Designing a minibinder for ribosomal protein bS6

The target is small ribosomal subunit protein bS6 from Desulfobacterales: MNHYENIVIIDADVGQDDKKALMERLEEQMNRRNGVLIELDDWGTRKLAYEIGKKRQGQYVRIDFCGNGEVVSAMERTLVHDQRVLRFMTIRLEENVDAESLKAAKEPQQAAAESPAETDTSEAEATQTPQAAAVPEEQAEPAAEEKE

The starting minibinder is: GYYEIDLRGAKSLEEAMEMFEAAIAEIKREGGPARVIVNLPKGMDPRDREALMLAMLDRYIKEFP

This is the structural model for those sequences.
Amino acid sequence: MNHYENIVIIDADVGQDDKKALMERLEEQMNRRNGVLIELDDWGTRKLAYEIGKKRQGQYVRIDFCGNGEVVSAMERTLVHDQRVLRFMTIRLEENVDAESLKAAKEPQQAAAESPAETDTSEAEATQTPQAAAVPEEQAEPAAEEKE
Amino acid sequence: GYYEIDLRGAKSLEEAMEMFEAAIAEIKREGGPARVIVNLPKGMDPRDREALMLAMLDRYIKEFP
């Protein structure tokens, strides 16, 4: 199982609901093939350095996941066939990884996701850093309505 | 088919981009475009990795419009 990253450029005119649906479809494709989503990181709308089909902007999303070649192929096929996707690129970060360890290392940084079930209960304002595994941040945040 | 681009031997972001550009030129010579998978060095500073990924994607778009 390898650690991959897709960086995807989505048409800037695509609404948040449609973007979410595409991300959910990608996650479904990877889960069906024993892949694991590690993180979705939405970089928002950015200006393109070079036009794509007369588009001058796009929404950039970074998708961090684990899987084998079948997972990558399924995700790429989904992206290629979606007219809302302008371009994408696949990066291999590491081979032979433990997906659960990678996922656990990321959760503390995303603990702001109001997860009342997790020990971080409340999406603690764990907006901190790589000490996610070692640093017990303030886990008492009732609604991570952070603003930054 | 896909083309695998291995940047794990790069010693700097500049060298990584040079290696990427050379691979893209080879893909074009072979009749590209092609799907690519790029291997990055382990332990890159996340900020450097992000910059490299964006630069590579920009160049890929430029070369395969």

All structures and outcomes here are computed predictions, and none has been checked by experiment.

Problem: Binder A10 sits in a loop and makes no lasting contact with the target. What does A10G do?

Solution: The mutant ranks worse than the starting design. G10 has no steady partner either, and binder L57 gains a contact with target Y60, so the contacts do not explain the drop. Glycine may make the loop too flexible.

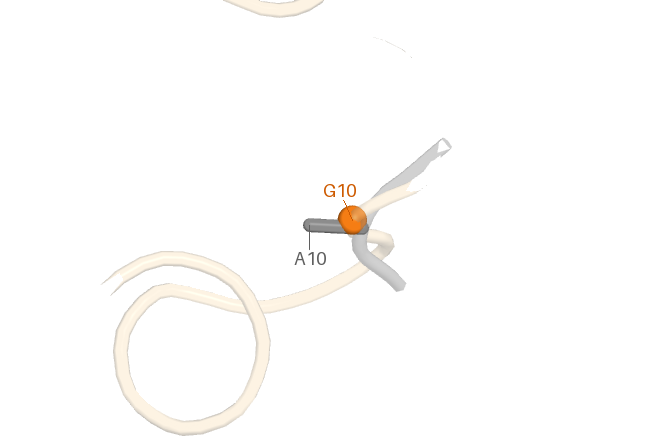
A10G, with the old side chain gray and the new residue orange; target residues, blue in close-ups, are too distant to appear here. Here and below, any dashes link polar atoms that lie close in one sampled model; the discussion ignores those that don't recur across predictions.

Problem: Binder E4, on the first strand, forms a salt bridge with target R92. On the second helix, E50 touches target W43, and L57 rests on target I7, I9 and M89. How does E4A+E50K+L57Y fare?

Solution: It comes out far behind the start in the prediction. The salt bridge disappears, K50 stays against W43, and Y57 hydrogen-bonds to the backbone of target I7, R87 and F88. Binder M56 loses target M89, which suggests that tyrosine crowds this nonpolar patch, though no swap is tested alone.

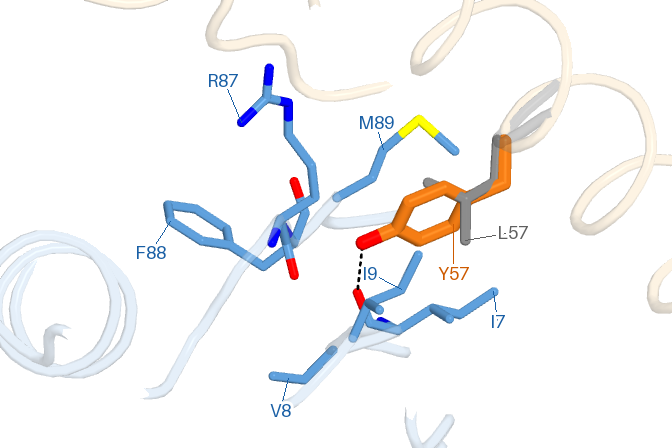
L57Y among target I7, I9, R87, F88 and M89.

Problem: Binder K42, in a loop, lies against target E94 and forms a salt bridge with it. What follows from K42A?

Solution: Predicted binding is essentially unchanged, and the starting design remains the current lead. Alanine gives up the contact with E94. That charge pair probably contributes little, as is common where water competes for both partners.

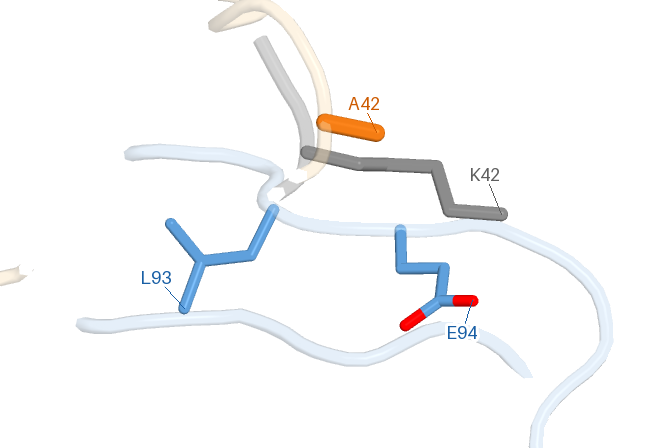
K42A beside target L93 and E94.

Problem: Binder I37, on the second strand, touches target T90 and R92. On the second helix, R49 pairs with target E5 and touches L93, while M56 meets target M89. Where does I37V+R49K+M56E rank?

Solution: It ranks worse than the current lead. V37 keeps the same partners, K49 holds E5 but loses L93, and E56 only grazes target M89 and I91. Thinner packing and a charge beside nonpolar side chains are plausible causes that this mutant cannot separate.

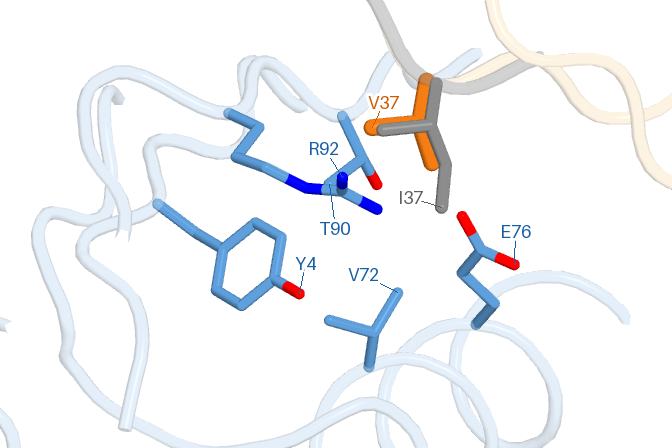
I37V with target Y4, V72, E76, T90 and R92.

Problem: Binder F20 and Y60, one on each helix, both touch target M89. Binder L40, on the second strand, rests on target I91 and shares a backbone hydrogen bond with target R92. What happens with F20L+L40P+Y60K?

Solution: Predicted binding is greatly reduced, and the binder cannot be placed reliably. Proline lacks a backbone amide hydrogen and may disrupt strand pairing, while the other swaps remove aromatic rings from around M89. Both explanations rest on general chemistry alone.

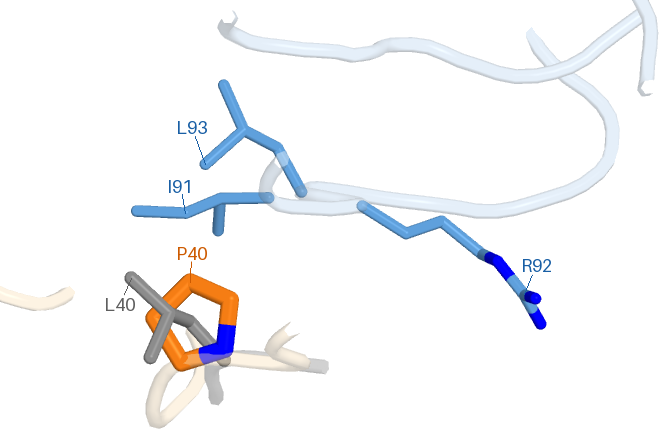
L40P next to target I91, R92 and L93.

Problem: On the binder's second strand, V36 touches target M89 and N39 hydrogen-bonds to target R92. Binder L57 lies on target I7, I9 and M89. What is the effect of V36S+N39L+L57R?

Solution: This mutant ranks far worse, and its modelled position is too uncertain to interpret. Burying arginine in a nonpolar patch is likely to be costly, but the strand swaps may share the blame.

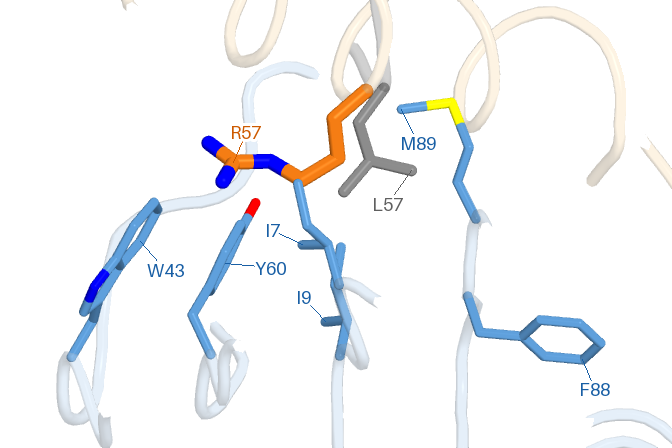
L57R with target I7, I9, W43, Y60, F88 and M89.

Problem: Binder R35, on the second strand, makes a salt bridge with target E76. How does R35I compare with the current lead?

Solution: The two rank about level, and the swap is not kept. I35 settles against target F88, and binder R49 now lies near the like-charged target K106. The new nonpolar contact may make up for the lost bridge.

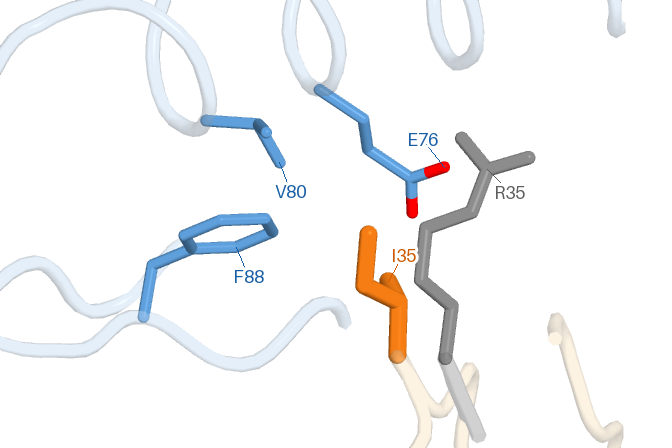
R35I near target E76, V80 and F88.

Problem: Binder L57 points from the second helix toward target I7, I9 and M89. What does L57M do?

Solution: Predicted binding is improved, and this mutant becomes the current lead. M57 keeps those partners and adds target F88. Elsewhere, binder R35 gains target F88 and binder L40 gains target L93, while binder I61 loses target R87. Methionine, long and flexible, probably follows the shape of the patch without the bulk of tyrosine or the charge of arginine.

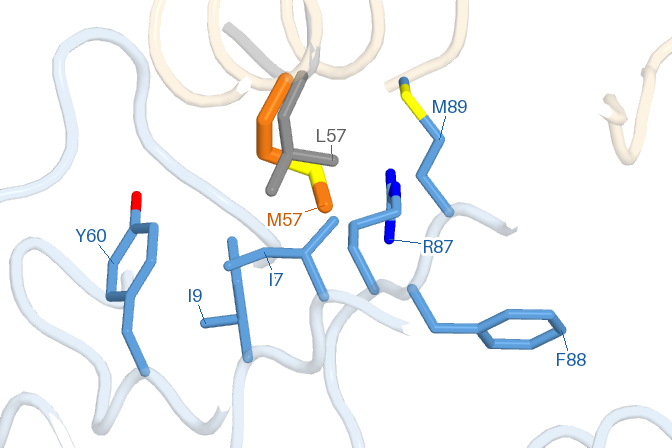
L57M among target I7, I9, Y60, R87, F88 and M89.

Problem: In the current lead, strand residue V36 only brushes target E76, M89 and T90. What comes of V36I?

Solution: The ranking hardly moves, so valine stays. I36 makes fuller contact with M89, but other binder side chains already surround that residue, which may leave little to gain.

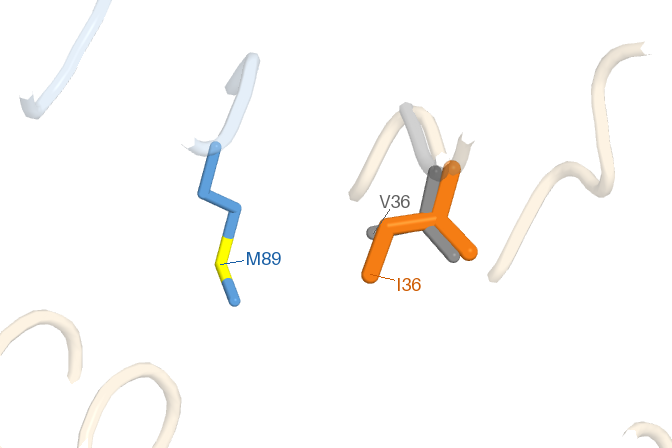
V36I beside target M89.

Problem: Binder V38, on the second strand, touches target M89 and forms backbone hydrogen bonds with target T90 and R92. How does V38N fare?

Solution: It falls far behind in the prediction. The backbone bonds survive, but the side chain now meets target I91 instead of M89. A polar amide is probably hard to bury among these nonpolar residues, even with the strands still paired.

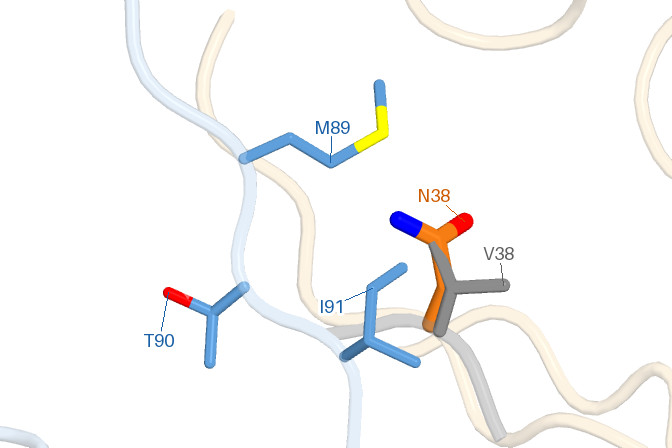
V38N alongside target M89, T90 and I91.

Problem: Binder K11, in a loop, has no steady target partner. Binder I37 touches target T90 and R92, and binder E50 touches target W43. Where does K11R+I37F+E50R land?

Solution: It comes out ahead in the prediction, and all three swaps join L57M in the current lead. F37 keeps its partners and adds target Y4. R50 stays on W43 and forms a salt bridge with target D41, while R11 remains unengaged. Binder N39 and L40 lose some packing, and binder R8 nears the like-charged target R92. The aromatic contact and the charge pair are the likely gains, but neither is isolated.

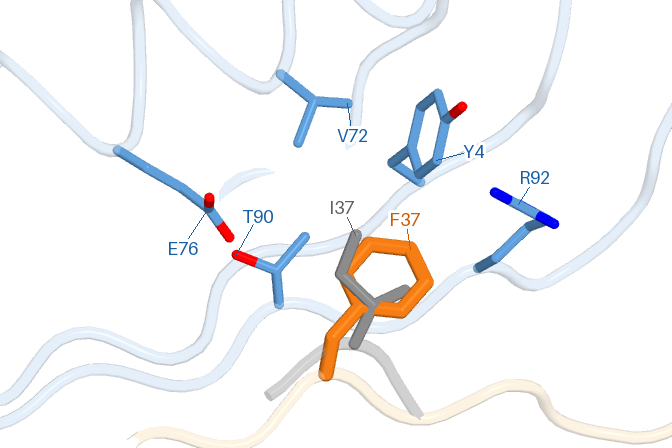
I37F with target Y4, V72, E76, T90 and R92.

Problem: Binder Y2, on the first strand, lies against target E76 and hydrogen-bonds to it. Binder V36 touches target M89, and I61, on the second helix, touches target Y50 and I52. What does Y2D+V36S+I61V do?

Solution: Predicted binding is sharply reduced. D2 loses E76, and binder R35 loses target F88. S36 keeps M89 and adds a backbone bond to target T90, while V61 keeps its partners and adds target R87. Aspartate may be repelled by E76, and the smaller side chains may fill their sites less well, but their shares are unknown.

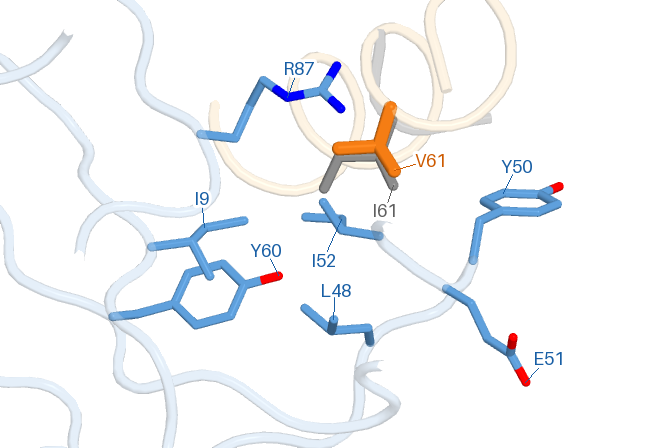
I61V near target I9, L48, Y50, I52 and R87.

Problem: Binder F37 rests on target Y4, T90 and R92. What is the effect of F37W?

Solution: The mutant ranks far worse than the current lead. W37 leaves those partners, touching target V72 and hydrogen-bonding to target E76 instead. The larger ring apparently does not fit where phenylalanine sits, and its new contacts seem a poor substitute.

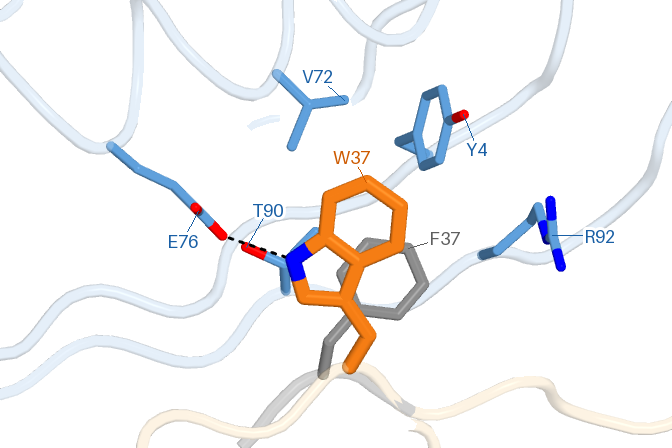
F37W with target Y4, V72, E76, T90 and R92.

Problem: Binder loop residue R8 lies near the like-charged target R92. M53, on the second helix, touches target E5 and I91, and the backbone of the binder's terminal P65 hydrogen-bonds to target R87. How does R8Y+M53F+P65Y compare?

Solution: It trails the current lead by a wide margin in the prediction. Y8 only skims target R92 and E95, and Y65 keeps the backbone bond. F53 adds target N6, I7 and M89, but binder V38 and M56 lose M89. The rigid ring may displace its neighbours, although the other swaps could also contribute.

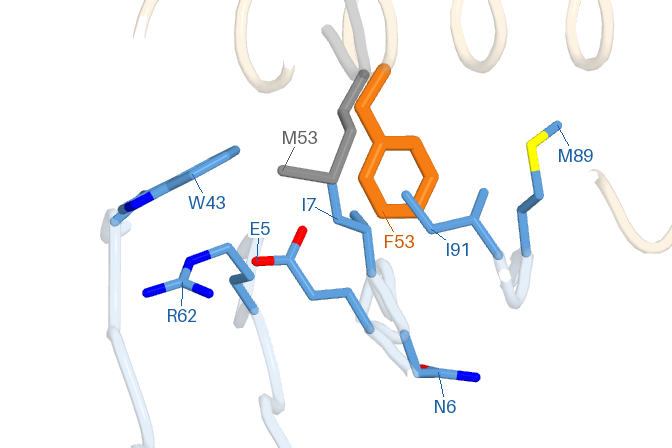
M53F among target E5, N6, I7, M89 and I91.

Problem: Binder R35 now lies against target V80 and F88. On the second helix, D58 grazes target A49 and Y60, and K62 touches target Y50. What follows from R35N+D58H+K62S?

Solution: Predicted binding is much reduced. H58 settles on target A49 and Y60 and hydrogen-bonds to the latter, and S62 keeps Y50. However, N35 retains only F88, and binder Y2 loses its hold on target E76. Shortening the long side chains may cost more than histidine adds, though the cause cannot be pinned to one swap.

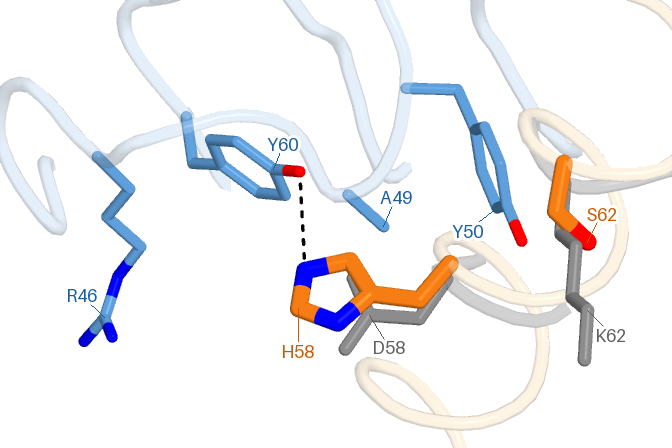
D58H+K62S with target R46, A49, Y50 and Y60.

Problem: Binder M56, on the second helix, touches target M89. What does M56L do?

Solution: Predicted binding is about the same, and methionine stays. L56 keeps the M89 contact, and binder R49 is no longer close to target R62. Either medium-sized nonpolar side chain seems to serve here.

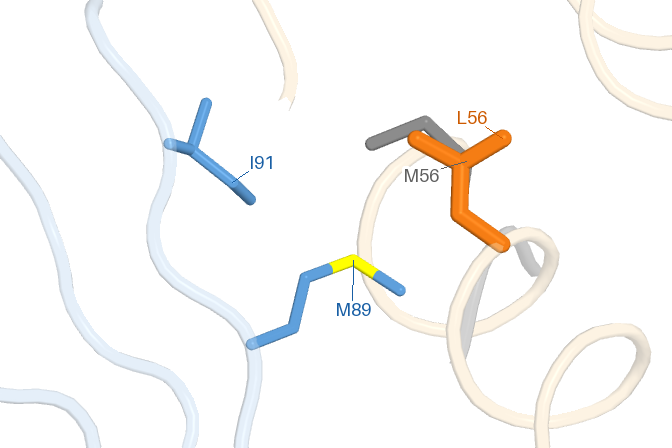
M56L beside target M89 and I91.

The best design overall carries K11R+I37F+E50R+L57M, ranks far better than the start and has a confidently predicted interface: GYYEIDLRGARSLEEAMEMFEAAIAEIKREGGPARVFVNLPKGMDPRDRRALMLAMMDRYIKEFP

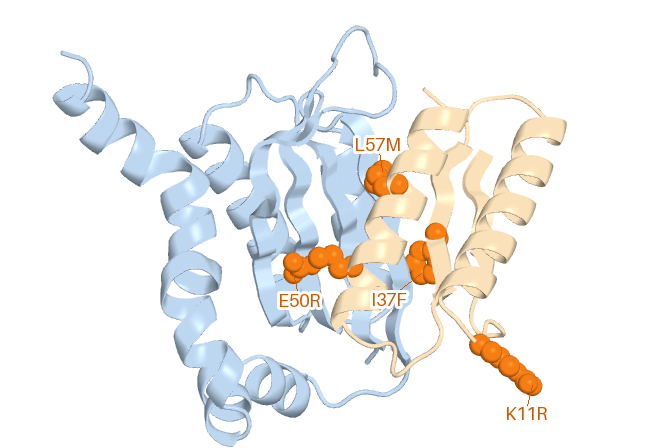
The final complex, with the target pale blue, the binder pale orange and the side chains changed from the start as orange spheres.

For this target, the predictions favor a binder whose second strand pairs with the backbone of target T90 and R92 through binder V38 and L40, while its second helix covers the nonpolar surface of target I7, I9, M89 and I91. On the binder, they favor flexible methionine at 57 and nonpolar valine at 38, both supported by single swaps. Phenylalanine at 37, against target Y4, and arginine at 50, facing target D41, are favored as part of a group. Isoleucine at 35 or 36, alanine at 42 and leucine at 56 are each tolerated.

The predictions argue against asparagine at binder position 38, tryptophan at 37 and glycine at 10. Less certainly, since these come from combined swaps, they disfavor proline in the pairing strand, charges at 56 or 57, aromatic rings at 53 or 57, serine at 36 and the loss of tyrosine at 2. A new contact appears to be worth little when it dislodges the packing already in place.